Researcher: This site on a RinA family phage transcriptional regulator is helical, with small and hydrophobic residues set among charged ones. How can a nanobody cover the nonpolar surface while satisfying the polar groups around it?

The target sequence: MRSYNDYEKTVYGYLRNYHQFKGQLASLRIEIEGVEEQIRSIGDAKISKYGDAPIGGYDELSEVERAVVRRMKLEGRLPILRENYIRIQTLLRRIDNALQMMGDAHRTILCRKFIDGERWYQVAQATGYSERSCQYLAQEGIRTLAQMMFPEAGGGQRSLDFVFLGGCG

The starting nanobody: QVQLVESGGGLVQAGGSLRLSCAASGSTFSKYDMGWYRQAPGKQRDFLAVITSGGGTSYADSVKGRFTISRDNAKNTAYLQMNSLKVEDTAVYYCAASLESEPFKAYWGQGTQVTVSS

A model of the two together, with the target as the first chain:
């Protein structure tokens, strides 16, 4: 029997880090809104102020220059934050869609065991299967999830990037 | 609409600890994801920690192992326990809240000053 492929390890890692991904989305939503508000605040107050009044001295010019630099720095952050948000949001949607397409037993076992971190006896009690059957169904579920999420995987493809998972799995 | 008030800031010696609190009012606290951020003078606002409505947490690498976010839904309060504080942790600390259903809205507190002396 050959060893598990990289895609099965990858989807196992996705499930183990599911709640961390949701936390990362929440933090990105908050940060993006905060950066957008900071940009609006600089634009509304400083540009309007300087546009209405003549430039009168070094302090006024230096203040305009500092405001421009601050806004450019914030504007440079937004595309990076939005790209990260889209990447994680897309990954979560793919995980959720694949789990929804699975049979109830596999979905329940994967969610309870690997997303919620329940012990095998709790999973068995909730599903009505033995602990050993839950373990077999979980292995089958991981394999099925990998096939659903990576349908053209035949081995030999490059490993997927685990950068936001820290190599779990 | 949720309103947030931070407390627990102050002066602390390096190596010390502080616990920040974020009291929420005006809406159902348990539905919100809660985050902590900080901003030092002349610096960008930095992410520190987040706790989702479901209890999942995520931390910035710079504070992992030193800071712990938690929530108490019965008290409508989020907390940031900060241990092993360094002079570099000196900043204004902000609490923030968001709903997954409102992706372009966030609610911010007024901030609380934390100063770490050597």
């Amino acid at each position: 029997m050959r060893s598990y492929n990289d895609y099965e390890k990858t989807v196992y890692g996705y499930l183990r880090n599911y709640h961390q991904f949701k936390g990362q989305l929440a933090s990105l939503r908050i940060e993006i809104e905060g950066v957008e508000e900071q940009i609006r605040s600089i634009g509304d107050a400083k540009i309007s102020k300087y546009g209405d009044a003549p430039i009168g001295g070094y302090d006024e010019l230096s203040e305009v220059e500092r405001a421009v630099v601050r806004r450019m720095k914030l504007e440079g952050r937004l595309p990076i934050l939005r790209e990260n948000y889209i990447r994680i949001q897309t990954l979560l949607r793919r995980i959720d869609n694949a789990l929804q397409m699975m049979g109830d037993a596999h979905r329940t076992i994967l969610c309870r065991k690997f997303i919620d971190g329940e012990r095998w006896y709790q999973v068995a009690q909730a599903t009505g299967y033995s602990e050993r059957s839950c373990q077999y169904l979980a292995q089958e579920g991981i394999r099925t999830l990998a096939q659903m999420m990576f349908p053209e995987a035949g081995g030999g493809q490059r490993s997927l990037d685990f950068v936001f998972l820290g190599g779990c799995g | 609409q949720v309103q947030l008030v931070e407390s627990g800031g102050g002066l602390v010696q390096a190596g010390g600890s502080l616990r920040l609190s974020c009291a929420a009012s005006g809406s159902t606290f348990s539905k919100y994801d809660m985050g902590w951020y900080r901003q030092a003078p002349g610096k960008q606002r930095d992410f520190l920690a987040v706790i989702t409505s479901g209890g999942g947490t995520s931390y910035a690498d710079s504070v992992k192992g030193r800071f712990t976010i938690s929530r108490d839904n019965a008290k409508n309060t989020a907390y940031l326990q900060m241990n092993s504080l360094k002079v570099e942790d000196t900043a204004v600390y902000y609490c923030a809240a968001s709903l997954e259903s409102e992706p372009f809205k966030a609610y911010w507190g007024q901030g609380t000053q934390v100063t770490v002396s050597s």

Modeller: Every structure and binding outcome here is computed, with nothing measured. Numbering is sequential along each chain, not by an antibody scheme. Initially, binder Tyr37, Ala96, Ser98, Ala106 and Trp108 surround target Ile30, while binder Asp33 and Glu100 form salt bridges with target Arg29 and Lys22, respectively.

Researcher: What does the binder mutation L99P do in CDR3?

Modeller: Leu99 only grazes target Arg29. The variant is more likely to bind, by the model, and becomes the current lead. Proline makes the same faint contact, so contacts don't explain the gain; its ring may steady the loop.

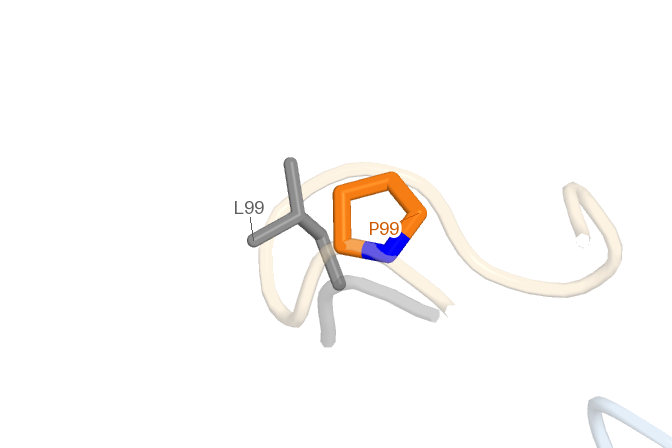
L99P has no target residue near enough to draw; close-ups show old side chains in gray, new ones in orange and target residues in blue. Dashes in these pictures mark polar contacts in a single prediction; the description keeps to bonds found in a majority of the models.

Researcher: And F104Y, in the same loop?

Modeller: Phe104 rests against target Arg29, Ile32 and Tyr85. This is a large predicted loss. No reliable pose emerges, so perhaps the added hydroxyl is hard to accommodate in this partly nonpolar patch.

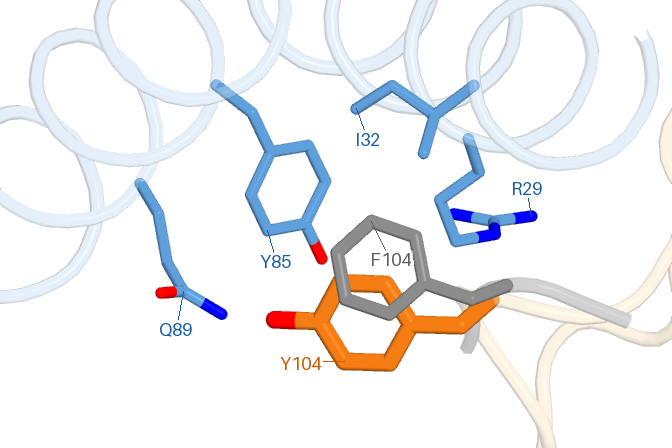
F104Y overlaid on the earlier pose, with target Arg29, Ile32, Tyr85 and Gln89.

Researcher: What about G35N in CDR1 with E100G in CDR3?

Modeller: In the current lead, Gly35 brushes target Ile30, and Glu100 brushes target Arg29. The pair is predicted to diminish binding. The nanobody sits differently, with Asn35 just reaching target His19 and Gly100 lacking a consistent partner. Either added bulk or a looser loop could be responsible.

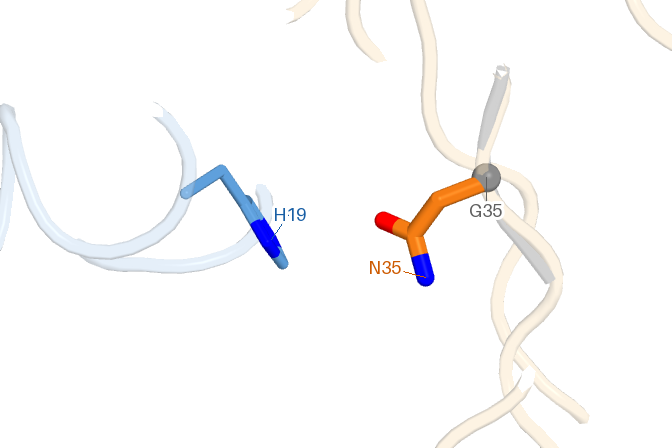
G35N near target His19, with the old binder overlaid on the new pose.

Researcher: How does F104R fare?

Modeller: It replaces the ring lying against target Arg29, Ile32 and Tyr85. By the model, this variant is far less likely to bind. Its placement is uncertain, but a positive charge plausibly suits neither the target's arginine nor its isoleucine.

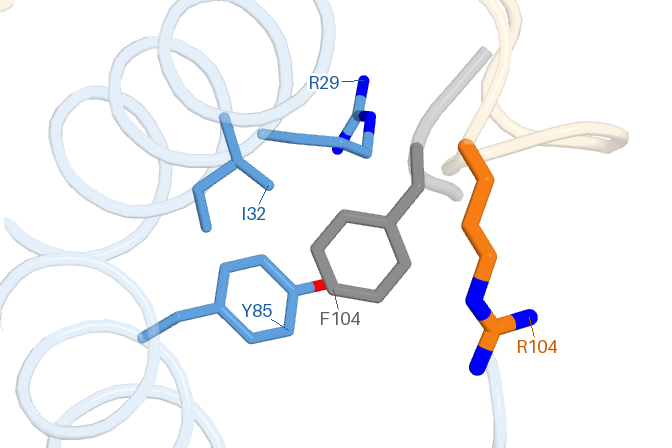
F104R with target Arg29, Ile32 and Tyr85.

Researcher: Take D33F in CDR1 with A106I in CDR3.

Modeller: Asp33 touches target Ala26 and pairs with Arg29; Ala106 lies against target Ile30 and Glu33. Predicted binding falls sharply, leaving no dependable pose. Losing the salt bridge, crowding the helix or both might explain it.

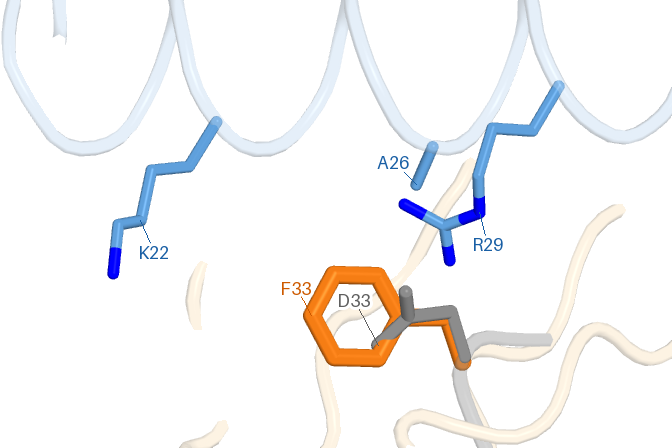
D33F overlaid on the earlier pose, with target Lys22, Ala26 and Arg29.

Researcher: What happens with V50Q in CDR2?

Modeller: Val50 covers target Gly23 and Ser27. The mutation is predicted to diminish binding greatly. The model cannot place this variant with confidence; glutamine may be too long and polar for such a close approach.

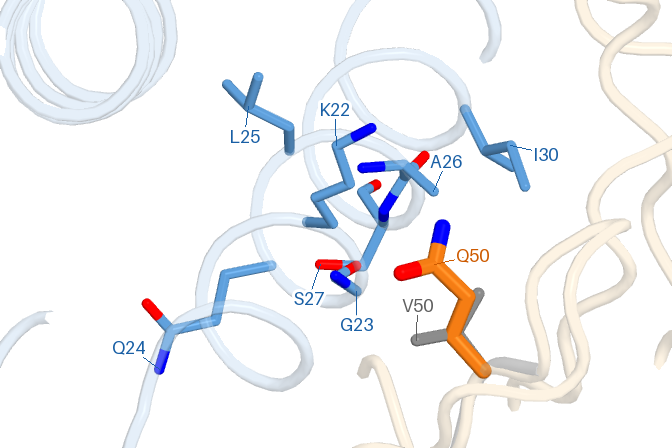
V50Q overlaid on the earlier pose, with target residues including Gly23, Ala26 and Ser27.

Researcher: And S58L, also in CDR2?

Modeller: Ser58 sits against target Gly23. Here there is a predicted gain, and S58L joins L99P in the current lead. Leucine reaches both Gly23 and Gln24 on the target. That broader packing may outweigh two lost contacts: binder Gln44's hydrogen bond to target Arg77, and binder Val50's contact with target Ser27.

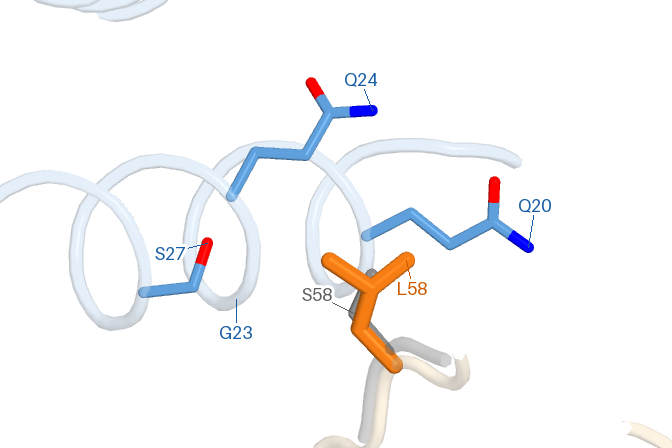
S58L with target Gln20, Gly23, Gln24 and Ser27.

Researcher: What do P99D and A106D do together in CDR3?

Modeller: Pro99 skims target Arg29, while Ala106 meets target Ile30 and Glu33. The predicted loss is large, with no trustworthy pose. Asp106 could put negative charge beside a hydrophobic side chain and another acid, though removing proline may matter too.

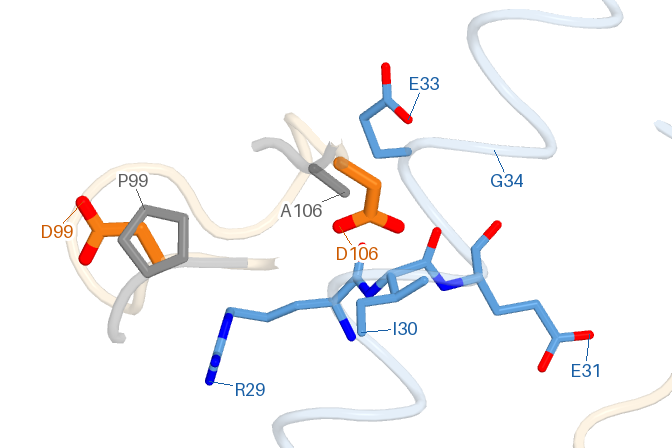
P99D and A106D overlaid on the earlier pose, with target residues including Arg29, Ile30 and Glu33.

Researcher: How about S98I in that loop?

Modeller: Ser98 hydrogen-bonds to target Arg29 and contacts Ile30. The model rates the variant much less likely to bind and finds no convincing placement. Isoleucine removes the hydroxyl and adds branched bulk, either of which could hurt.

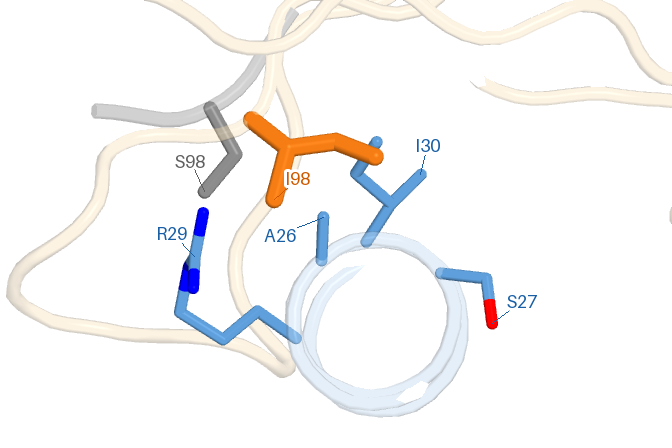
S98I overlaid on the earlier pose, with target Ala26, Ser27, Arg29 and Ile30.

Researcher: And P99W?

Modeller: Pro99 has only glancing contact with target Arg29. Predicted binding is about unchanged, so proline stays. Tryptophan scarcely engages that arginine either, suggesting its bulk lies mostly outside the interface.

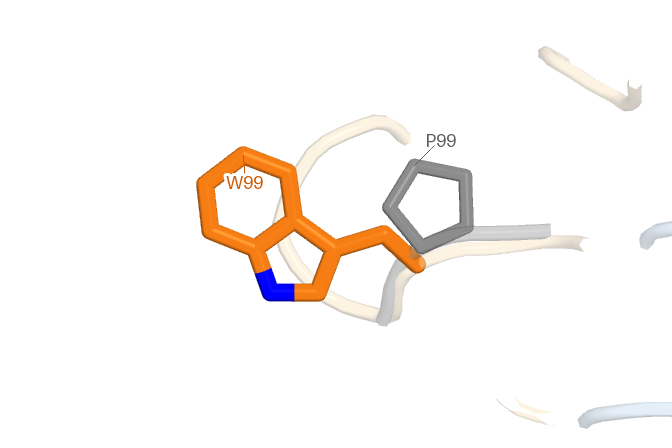
P99W, with no target residue near enough to draw.

Researcher: What does D33M do?

Modeller: Asp33 supplies packing against target Ala26 and the salt bridge to Arg29. Replacing it alone brings a large predicted loss. There is no reliable pose, but methionine, like phenylalanine earlier, cannot form that bridge, which suggests the charge matters.

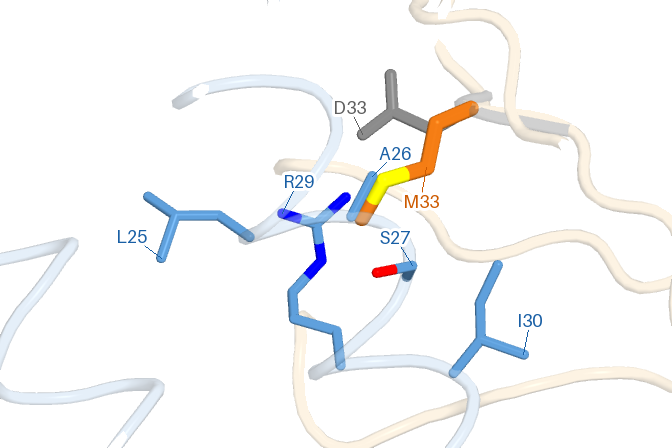
D33M overlaid on the earlier pose, with target residues including Ala26 and Arg29.

Researcher: Consider G54E with G56H in CDR2.

Modeller: Gly54 has no consistent partner, and Gly56 just reaches target His19. Together the mutations are predicted to boost binding, and both enter the current lead. His56 packs against target His19 and hydrogen-bonds to it, while Glu54 grazes target Lys22. The new contacts plausibly help, but this trial cannot divide the credit.

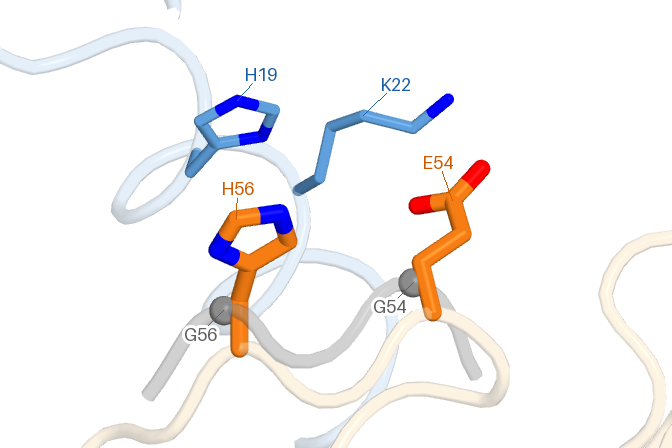
G54E and G56H with target His19 and Lys22.

Researcher: What about E54Y with F104W?

Modeller: Glu54 lightly contacts target Lys22, and Phe104 now rests on target Tyr85. This pair is far less likely to bind, by the model, and its pose is unresolved. Tryptophan may fit poorly, consistent with the other replacements of Phe104, but E54Y could contribute.

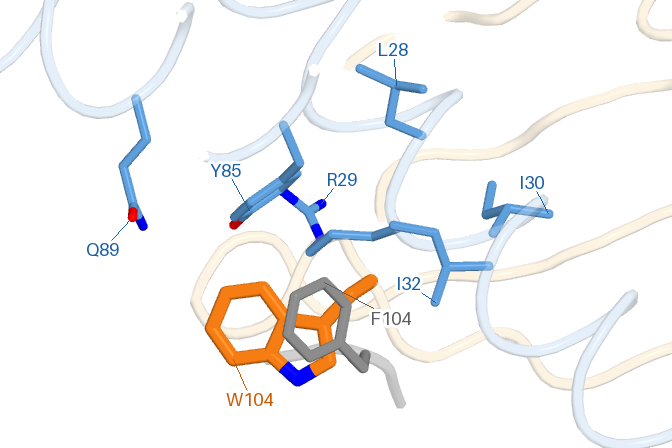
F104W overlaid on the earlier pose, with target residues including Arg29, Ile32 and Tyr85.

Researcher: How does A96V in CDR3 fare?

Modeller: Ala96 sits against target Ile30. A large predicted loss follows. Valine keeps that contact, while binder Gln44 loses its packing against target Arg77. The extra bulk may nudge the nanobody, although the contacts alone hardly explain so large an effect.

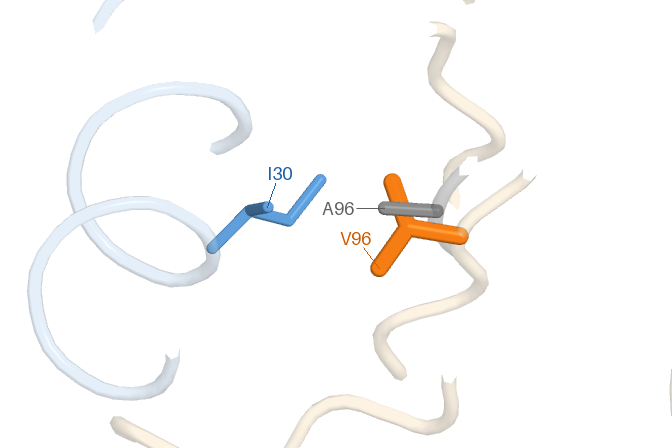
A96V with target Ile30.

Researcher: And P99A with E102Q, both in CDR3?

Modeller: Pro99 brushes target Arg29; Glu102 has no lasting target contact. Predicted binding stays roughly level, and neither mutation is kept. Ala99 still brushes the arginine and Gln102 remains unengaged. Binder Pro103 gains packing against target Arg29, without evident net benefit.

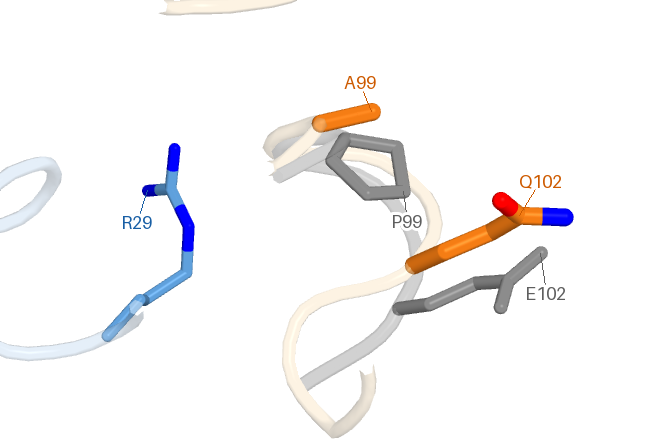
P99A and E102Q with target Arg29.

Researcher: What happens with A96F?

Modeller: This again replaces the alanine against target Ile30. It is predicted to diminish binding severely, and no credible pose emerges. Taken with valine, it suggests there is little room beyond a methyl group.

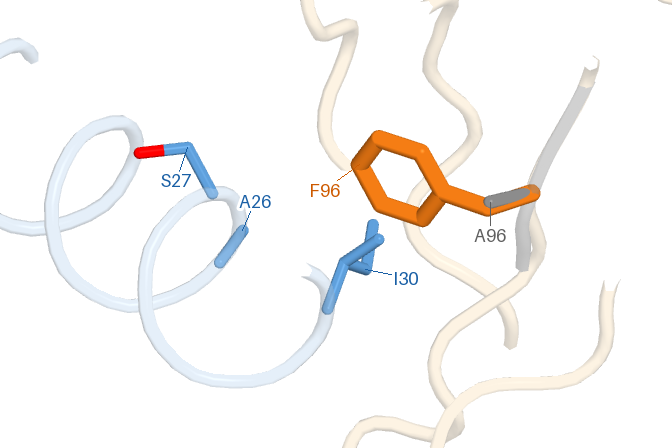
A96F overlaid on the earlier pose, with target Ala26, Ser27 and Ile30.

Researcher: Which design comes out best overall?

Modeller: The one carrying L99P, S58L, G54E and G56H. By the model, it is far more likely to bind than the starting nanobody, and its interface is confidently predicted.

Its sequence: QVQLVESGGGLVQAGGSLRLSCAASGSTFSKYDMGWYRQAPGKQRDFLAVITSEGHTLYADSVKGRFTISRDNAKNTAYLQMNSLKVEDTAVYYCAASPESEPFKAYWGQGTQVTVSS

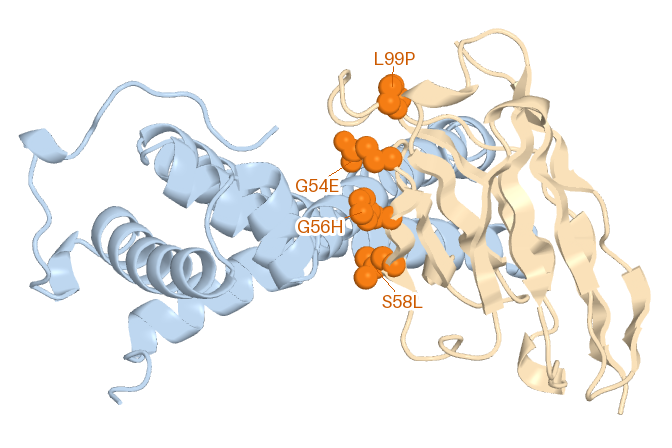
The final complex, with the target pale blue, the binder pale orange and side chains that differ from the start as orange spheres.

Researcher: So what does this target want from a binder?

Modeller: The predictions favor a close fit around target Ile30, using small binder residues Ala96, Ser98 and Ala106 alongside framework Tyr37 and Trp108. Those aromatics, never varied here, also hydrogen-bond to the target's Ser27 backbone and Glu33, respectively. Target Arg29 appears to want an acid at binder position 33 and a small hydrogen-bonding partner at 98, while target Lys22 pairs with binder Glu100.

Elsewhere, the predictions favor binder Phe104 against target Tyr85, compact Val50 over target Gly23, and Leu58 across target Gly23 and Gln24. They also favor binder Glu54 and His56 together, near target Lys22 and His19. Binder position 99 is more permissive: proline is preferred to leucine, but tryptophan does about as well.

The changes they disfavor in the binder are added bulk at 96, hydrophobic replacements at 33 or 98, glutamine at 50, and a hydroxyl or positive charge at 104. Bulk or negative charge at 106 is also suspect, though that evidence comes only from paired mutations.